Client: What is the starting design, and how does it sit on its target?

Consultant: The target is a bacterial phosphoribosyl-AMP cyclohydrolase, or possibly one domain of it: MKNEKSGQPANWTTEEQPTPKFDANGLIPAIVQDAVTQDVLTLAYMNAESLAKTLASGETWFFSRSRQELWHKGATSGNTQKVVEIRCDCDADALLVLVQPNGPACHTGAQTCFYRTLDNRPTGKPSNWKTVRLENRPTGKPNN

The starting design is a 67-residue minibinder: GSKYNFKKYKKLIIRILAQKAKELKKKGKDMSEKGLNKFLLDFFKSFGSKYYNDEFFKEFLKELKKQ

This is the structural model for those sequences.
């Protein structure tokens, strides 16, 4: 079978675009990642309609399990996410959505939703690289 | 370097929408040619896309028949 895709090398092993697999509830998990910083921004869910809207519009659309409705990320706040690329995992039952975010990704105002540790220790923040050095950790010892 | 191209995903979008249309038909929705056109118009209207045209509809019908 001949598989010709513009912009792909002829030695590529992938023959056609994979079809995402939705679970028994018609959902697929979507990991949203900043295409530039590579920060993992959120984990959300899509159904067939929200994925199709995401692909057609170039901005992320999700399915809210709690509200049982589609939602366009950032439609009200302006914190939209422009899609750069969508990948699936090896079984096509999870998505990696690479985006250029237009503002904070988390409803709390944080750049990502993944800022709480399970041991309740603070994480380093990208804008404060110098503050995450070991000699600056709060240990009860004086700095110097 | 980040780029998005609707044409890159057009066939996948059509495939997903055709699968949804078949599912709706099994649930008793009107999926005649008029019903299918309304289904697609409503889909694209919700985010103001200009990509819905006669060519898209013809490609959608072809994919739906293949499935």
């Amino acid at each position: 079978m001949k598989n010709e895709k513009s912009g792909q090398p002829a030695n590529w092993t992938t023959e056609e675009q994979p079809t995402p697999k939705f679970d028994a509830n018609g959902l697929i998990p979507a990991i949203v990642q900043d295409a530039v910083t590579q920060d993992v921004l959120t984990l959300a869910y899509m159904n067939a309609e929200s994925l199709a809207k995401t692909l057609a519009s170039g901005e992320t659309w999700f399915f809210s399990r709690s509200r049982q409705e589609l939602w366009h990320k950032g439609a009200t706040s302006g914190n939209t996410q422009k899609v750069v690329e969508i990948r699936c995992d090896c079984d096509a039952d999870a998505l990696l959505v690479l985006v250029q975010p237009n503002g904070p990704a988390c409803h709390t105002g944080a750049q990502t939703c993944f800022y709480r540790t399970l041991d309740n220790r603070p994480t380093g923040k990208p804008s404060n690289w110098k503050t995450v050095r070991l000699e600056n950790r709060p240990t009860g010892k004086p700095n110097n | 370097g980040s780029k998005y191209n609707f044409k890159k995903y057009k066939k996948l979008i059509i495939r997903i929408l055709a699968q949804k249309a078949k599912e709706l038909k099994k649930k008793g929705k009107d999926m005649s040619e008029k019903g299918l056109n309304k289904f697609l118009l409503d889909f694209f209207k919700s985010f103001g896309s200009k990509y819905y045209n006669d060519e898209f509809f013809k490609e959608f019908l072809k994919e739906l028949k293949k499935q």

All structures and binding outcomes here are computed, not measured. The binder's first two helices lie against a target helix running from Ala48 to Ser57. Binder Tyr4, Tyr9, Leu12 and Ile13 surround target Leu55, while Phe43 and Phe47 cover target Lys53 and Ala56. Binder Arg15 hydrogen-bonds to target Gln17 and Thr19 in a nearby loop.

Client: Take F6V with K11M. Binder Phe6 rests on target Ala56, and Lys11 has no steady partner. Is predicted binding impaired?

Consultant: No, it's preserved, and the starting design stays. Val6 still reaches Ala56 and Met11 finds no partner. The pose shifts, with binder Lys20 gaining target Ala48 and Tyr4 losing target Leu55 and Gly58, changes that may cancel.

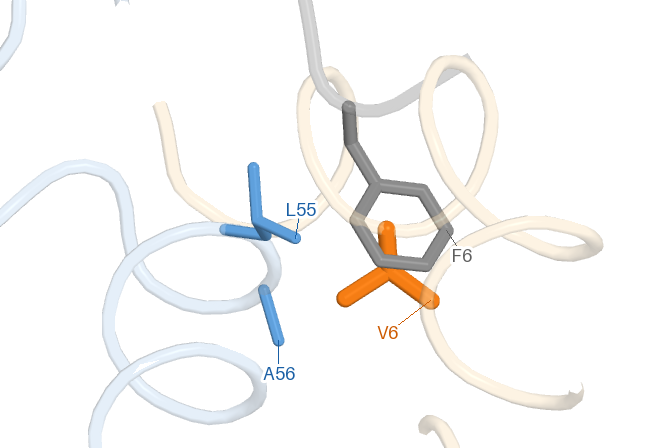
F6V beside target Leu55 and Ala56, with the old side chain gray, the new one orange and target residues blue. The close-ups each come from a single predicted structure, whose polar contacts are dashed; only those that persist from model to model count as bonds in the text.

Client: In Y51I, the binder's loop residue Tyr51 only grazes target Ala56. Is predicted binding up, down or flat?

Consultant: Up, making this the best design so far. Ile51 has no steady target contact, so the contacts don't explain the gain.

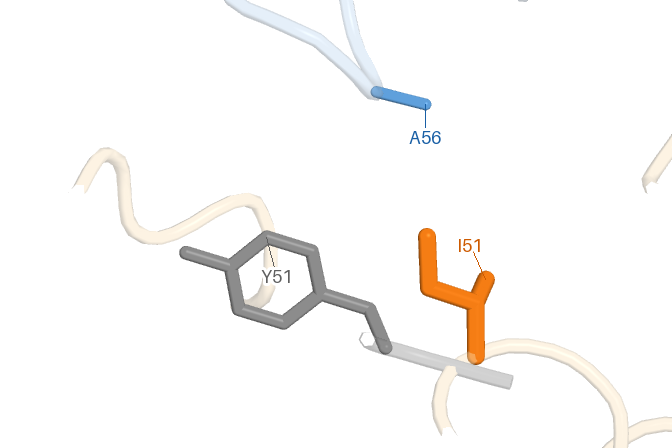
Y51I near target Ala56.

Client: L12Q replaces a binder leucine lying against target Leu55. Is the predicted effect on affinity positive, negative or null?

Consultant: Negative, so it is dropped. Gln12 leaves Leu55 for target Gln17 and a hydrogen bond to the Pro18 backbone, and binder Arg15 loses its packing against target Thr19. A polar bond probably repays too little of the lost hydrophobic contact.

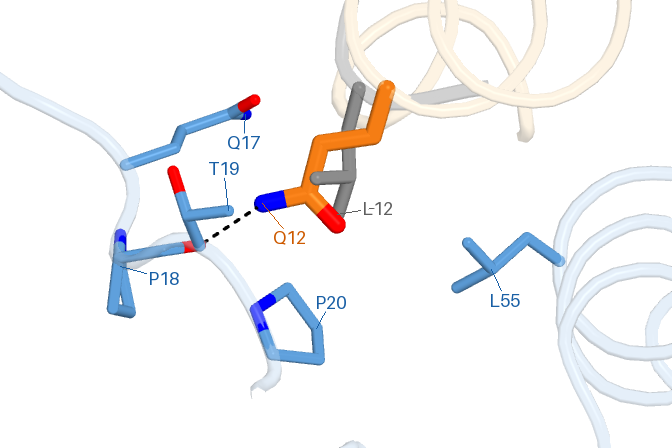
L12Q with target Gln17, Pro18, Thr19, Pro20 and Leu55.

Client: F6N and Y9N replace binder rings touching target Ala56 and Leu55, respectively. Does modelled binding suffer?

Consultant: Yes, and both are discarded. Asn6 hydrogen-bonds to the Ala56 backbone, Asn9 still touches Leu55, and binder Lys20 gains a salt bridge to target Glu49, but binder Tyr4 loses Leu55. Small amides likely cover this nonpolar surface poorly.

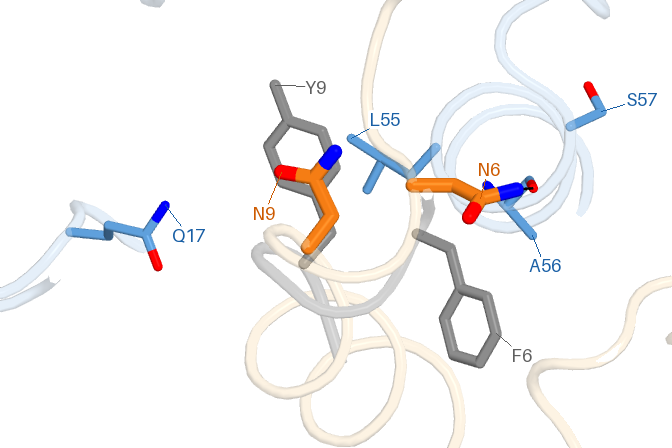
F6N and Y9N with target Gln17, Leu55, Ala56 and Ser57.

Client: Now L12S with I16F. Binder Leu12 meets target Leu55, and Ile16 sits among target Phe22, Ala48 and Leu51. Up, down or flat?

Consultant: Sharply down in the prediction, with no reliable pose, so neither is kept. Serine may leave Leu55 exposed, or phenylalanine may crowd its neighbors; the pair can't tell us which.

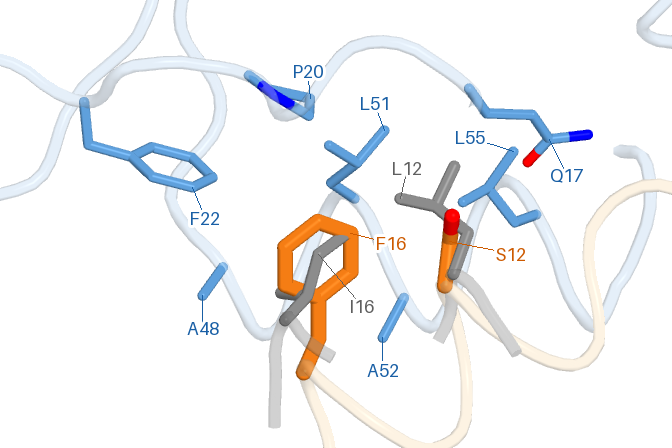
L12S and I16F with target Pro20, Phe22, Ala48, Leu51 and Leu55.

Client: N5F and L64Y change binder positions with no steady target contact. What is the expected effect on affinity?

Consultant: Positive, and both join the best design so far. Phe5 settles against target Leu55, Gly58 and Val83, while binder Tyr4 lets go of Leu55. Tyr64, in the third helix, has no steady partner. Phe5 covering that nonpolar patch is the likelier explanation, though it isn't tested alone.

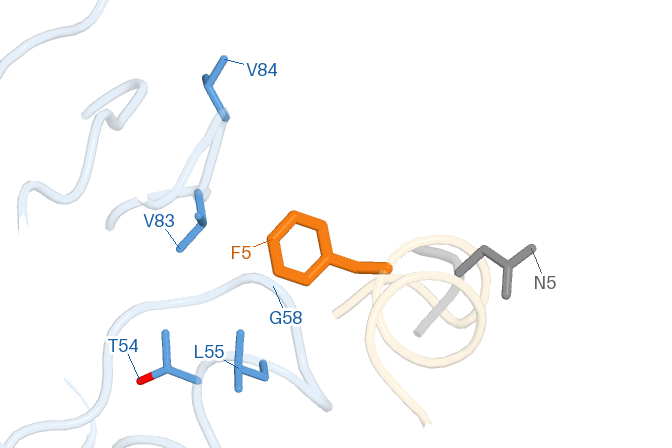
N5F with target Leu55, Gly58 and Val83.

Client: Consider Y9S with F47D. Binder Tyr9 touches target Gln17 and Leu55, and Phe47 spans target Lys53, Ala56, Ser57 and Trp61. Is predicted binding impaired?

Consultant: Yes, severely, so the pair is rejected. Ser9 keeps only Leu55, and Asp47 trades its packing for a salt bridge to Lys53. Binder Lys8 and Arg15 also lose bonds to the target loop. An exposed charge pair probably can't replace so much buried surface.

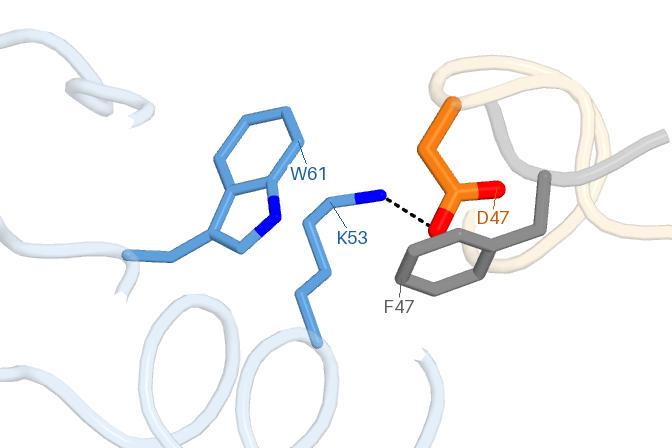
F47D with target Lys53 and Trp61, the old binder overlaid on the new pose.

Client: F5Q and L17K alter binder Phe5, on target Leu55, Gly58 and Val83, and binder Leu17, on target Ala52. Which way does modelled binding go?

Consultant: Far down, and neither is retained. No trustworthy pose emerges. Both mutations put polar groups against nonpolar surface, so either could be responsible.

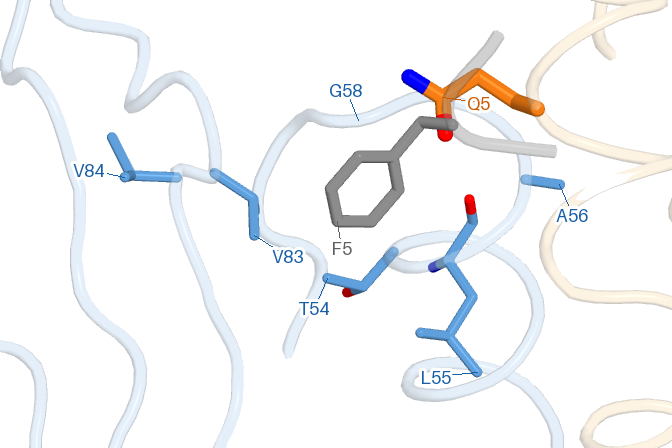
F5Q with target Leu55, Gly58 and Val83.

Client: How about L12Y with I16A? Binder Leu12 contacts target Leu55, and Ile16 contacts target Ala48 and Leu51. Positive, negative or null?

Consultant: Strongly negative, as predicted affinity goes, so both are dropped. Tyr12 reaches target Pro20 as well as Leu55, but Ala16 loses Leu51, and binder Arg15 loses its bonds to target Glu16, Gln17 and Thr19. Alanine may leave a cavity, while tyrosine may disturb the loop.

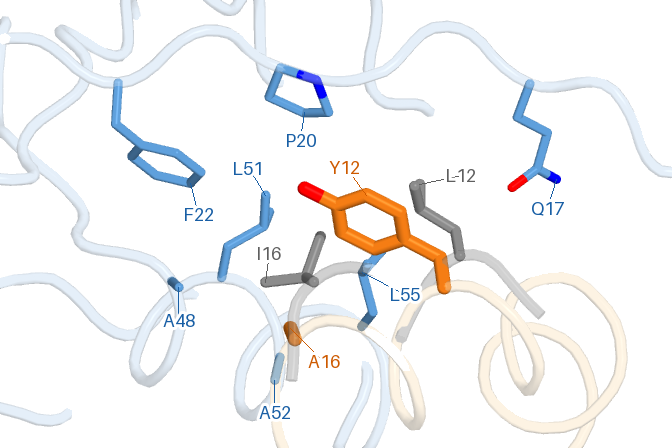
L12Y and I16A with target Gln17, Pro20, Ala48, Leu51 and Leu55.

Client: L12E and L17M change the binder leucines on target Leu55 and Ala52, respectively. Is binding expected to weaken?

Consultant: Yes, greatly, and the best design so far stands. Met17 keeps Ala52, but Glu12 abandons Leu55 to hydrogen-bond with target Gln17, which loses contacts with binder Lys8, Tyr9 and Arg15. The resemblance to L12Q casts suspicion on the glutamate.

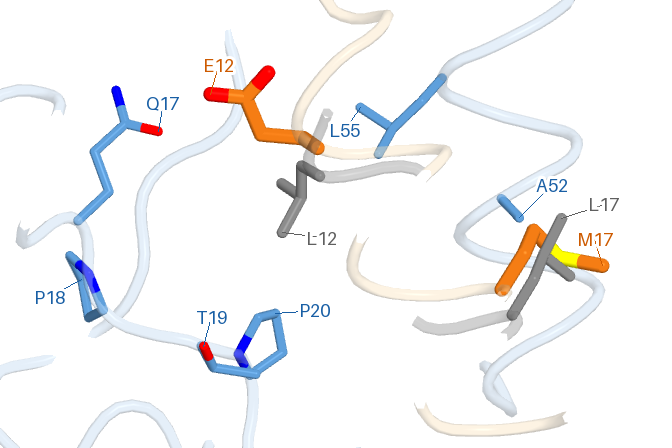
L12E and L17M with target Gln17, Ala52 and Leu55.

Client: Take K8R with K20W. Binder Lys8 has a backbone hydrogen bond to target Gln17, and Lys20 leans on target Ala48. Is predicted binding up, down or flat?

Consultant: Up, and both are carried forward. Arg8 keeps that bond, while Trp20 covers target Ala48 and Glu49. Binder Phe43 gains target Ala56 but loses Glu49 and a bond to Lys53. The broad indole plausibly buries more of the helix end, though arginine may contribute.

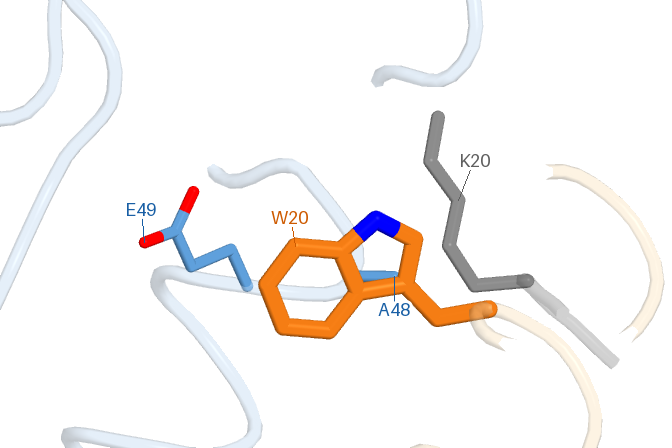
K20W with target Ala48 and Glu49.

Client: In I13T with F47L, binder Ile13 touches target Leu55 and Ala56, and Phe47 touches target Lys53, Ala56, Ser57 and Trp61. What is the computed effect on affinity?

Consultant: Positive, giving a new best design so far. Thr13 gives up Ala56 and Leu47 gives up Ser57. Elsewhere, binder Arg8 switches from target Gln17 to the Val84 backbone, Ile16 gains target Ala52, and binder Gln19 meets target Phe22. Smaller side chains may let the helices seat more closely.

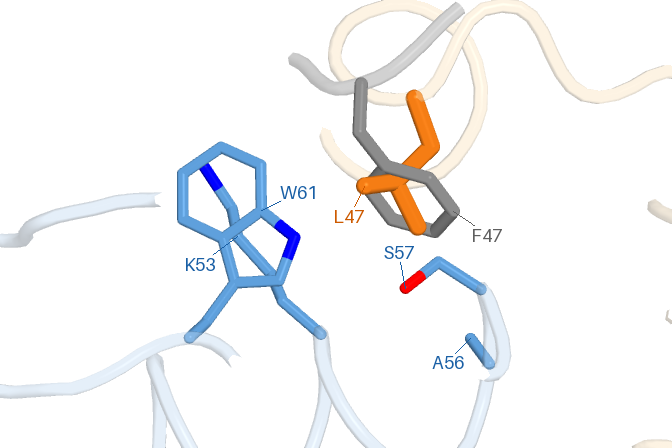
F47L with target Lys53, Ala56, Ser57 and Trp61.

Client: L12W puts a large ring where binder Leu12 meets target Leu55. Is predicted binding impaired?

Consultant: No, it's about the same, and leucine stays. Trp12 leaves Leu55 for target Pro18, while binder Thr13 picks up target Ala56. Unlike glutamine, tryptophan may recover enough nonpolar contact on the loop to compensate.

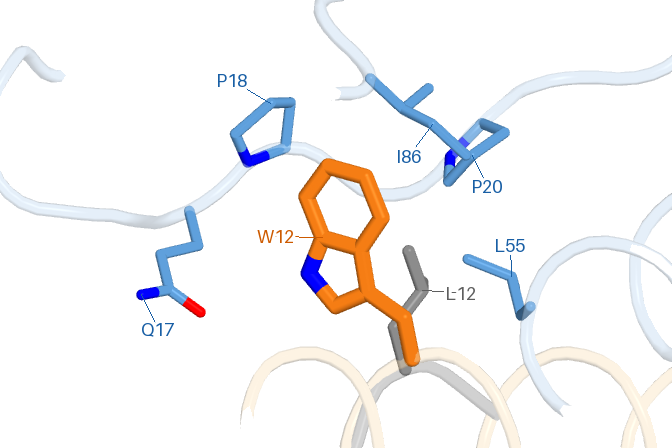
L12W with target Gln17, Pro18, Pro20, Leu55 and Ile86.

Client: L12I and T13I change binder neighbors that both touch target Leu55. Up, down or flat?

Consultant: Predicted binding falls steeply, so neither is kept. Ile12 loses Leu55 and touches target Gln17; Ile13 reaches Leu55 and Ala56, and binder Leu47 loses Ala56. Branching near the backbone may misplace Ile12, and restoring Ile13 may undo the closer seating.

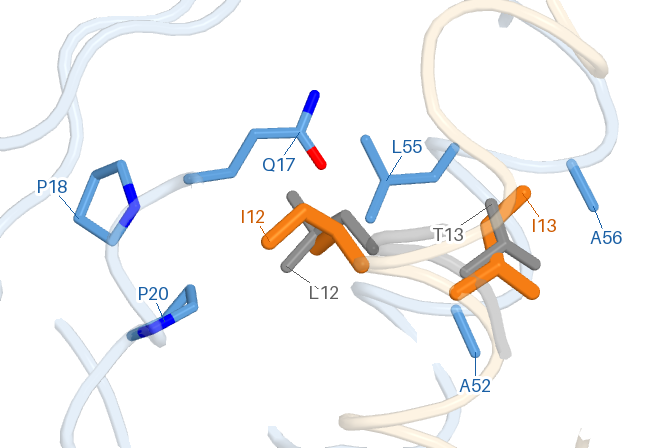
L12I and T13I with target Gln17, Leu55 and Ala56.

Client: Consider F5M with R8H. Binder Phe5 covers target Leu55, Gly58 and Val83, and Arg8 bonds to the target's Val84 backbone. Is the predicted effect positive, negative or null?

Consultant: Negative, and the pair is set aside. Met5 holds only Val83, and His8 bonds through its backbone to target Gln17 instead. The ring's breadth and arginine's reach both plausibly help hold the target's strand.

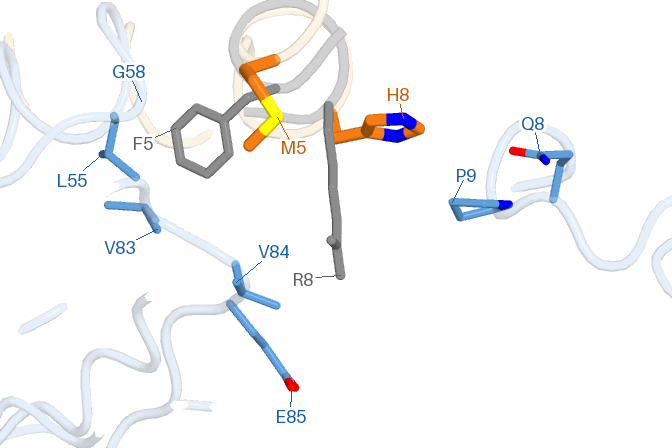
F5M and R8H with target Leu55, Gly58, Val83 and Val84.

Client: In S2P with W20E, binder Ser2 just brushes target Ser57, and Trp20 lies across target Ala48 and Glu49. Does modelled binding suffer?

Consultant: Yes, so both are dropped. Pro2 has no steady partner, Glu20 hardly reaches Ala48, and binder Ile16 and Gln19 lose target Ala52 and Phe22. Glutamate likely sacrifices the ring's coverage and may repel Glu49.

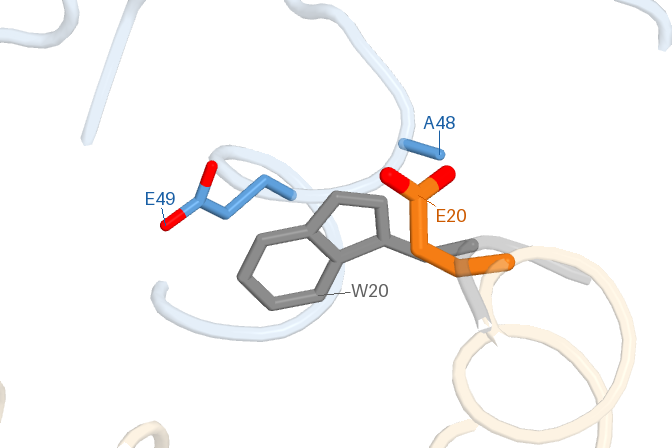
W20E with target Ala48 and Glu49.

Client: F6R and R8N replace binder Phe6, on target Ala56, and Arg8, bonded to target Val84. Which way does predicted binding move?

Consultant: Down, and neither is adopted. Arg6 has no steady contact and Asn8 only skims target Gln17. Binder Arg15 gains contact with Gln17, but that apparently can't offset losing Ala56 and Val84.

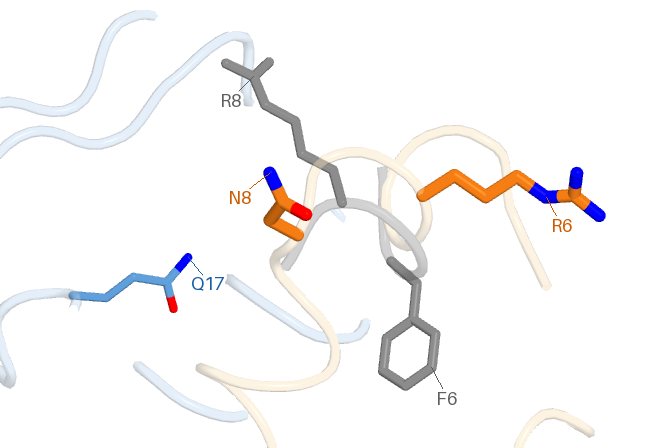
F6R and R8N near target Gln17, the old binder overlaid on the new pose.

Client: Take S2P with I16V. Binder Ser2 grazes target Ser57, and Ile16 nestles among target Pro20, Ala48, Leu51 and Ala52. What is the expected effect on affinity?

Consultant: Essentially null, so nothing changes. Pro2 has no steady partner, while Val16 keeps isoleucine's partners and adds target Leu55. Binder Arg8 loses target Val84, and Gln19 swaps target Phe22 for a bond to the Pro20 backbone. Valine seems large enough for this pocket. Proline's tolerance here also points toward W20E for the earlier loss.

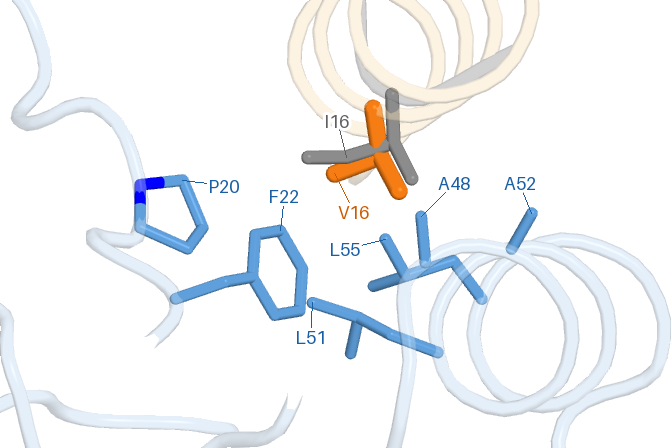
I16V with target Pro20, Phe22, Ala48, Leu51, Ala52 and Leu55.

Client: Which candidate is best overall?

Consultant: The one carrying N5F, K8R, I13T, K20W, F47L, Y51I and L64Y: GSKYFFKRYKKLTIRILAQWAKELKKKGKDMSEKGLNKFLLDFFKSLGSKIYNDEFFKEFLKEYKKQ

It is predicted to bind far better than the starting design, with a confidently modelled interface.

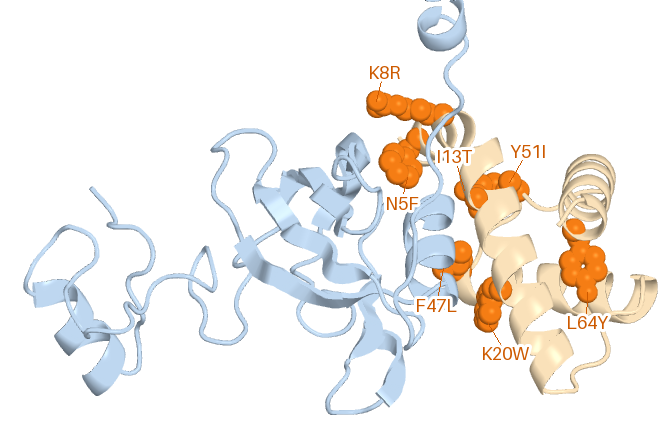
The final complex, with the target pale blue, the binder pale orange and side chains that differ from the start as orange spheres.

Client: So what does this target want from a binder?

Consultant: The predictions favor mostly nonpolar coverage of its helix. Around target Leu55, that means binder Phe5, Tyr9 and Leu12, with a compact Thr13 alongside. Binder position 16 suits isoleucine or valine against target Ala48 and Leu51. Binder Leu17 covers target Ala52, a hydrophobic residue at 6 covers Ala56, and Trp20 covers Ala48 and Glu49. From the second helix, binder Phe43 and Leu47 cover target Lys53 and Ala56, with Leu47 reaching Trp61. At the edges, the long binder side chains Arg8 and Arg15 hydrogen-bond to the target backbone at Val84 and Gln17.

The predictions disfavor trading that packing for polar or charged groups at binder positions 5, 6, 9, 12, 17, 20 and 47, even when a hydrogen bond or salt bridge appears, and replacing Ile16 with alanine or phenylalanine. Most of this evidence comes from paired mutations, so individual blame is uncertain. Position 12 deserves particular care: among the replacements tried, only tryptophan holds predicted binding level.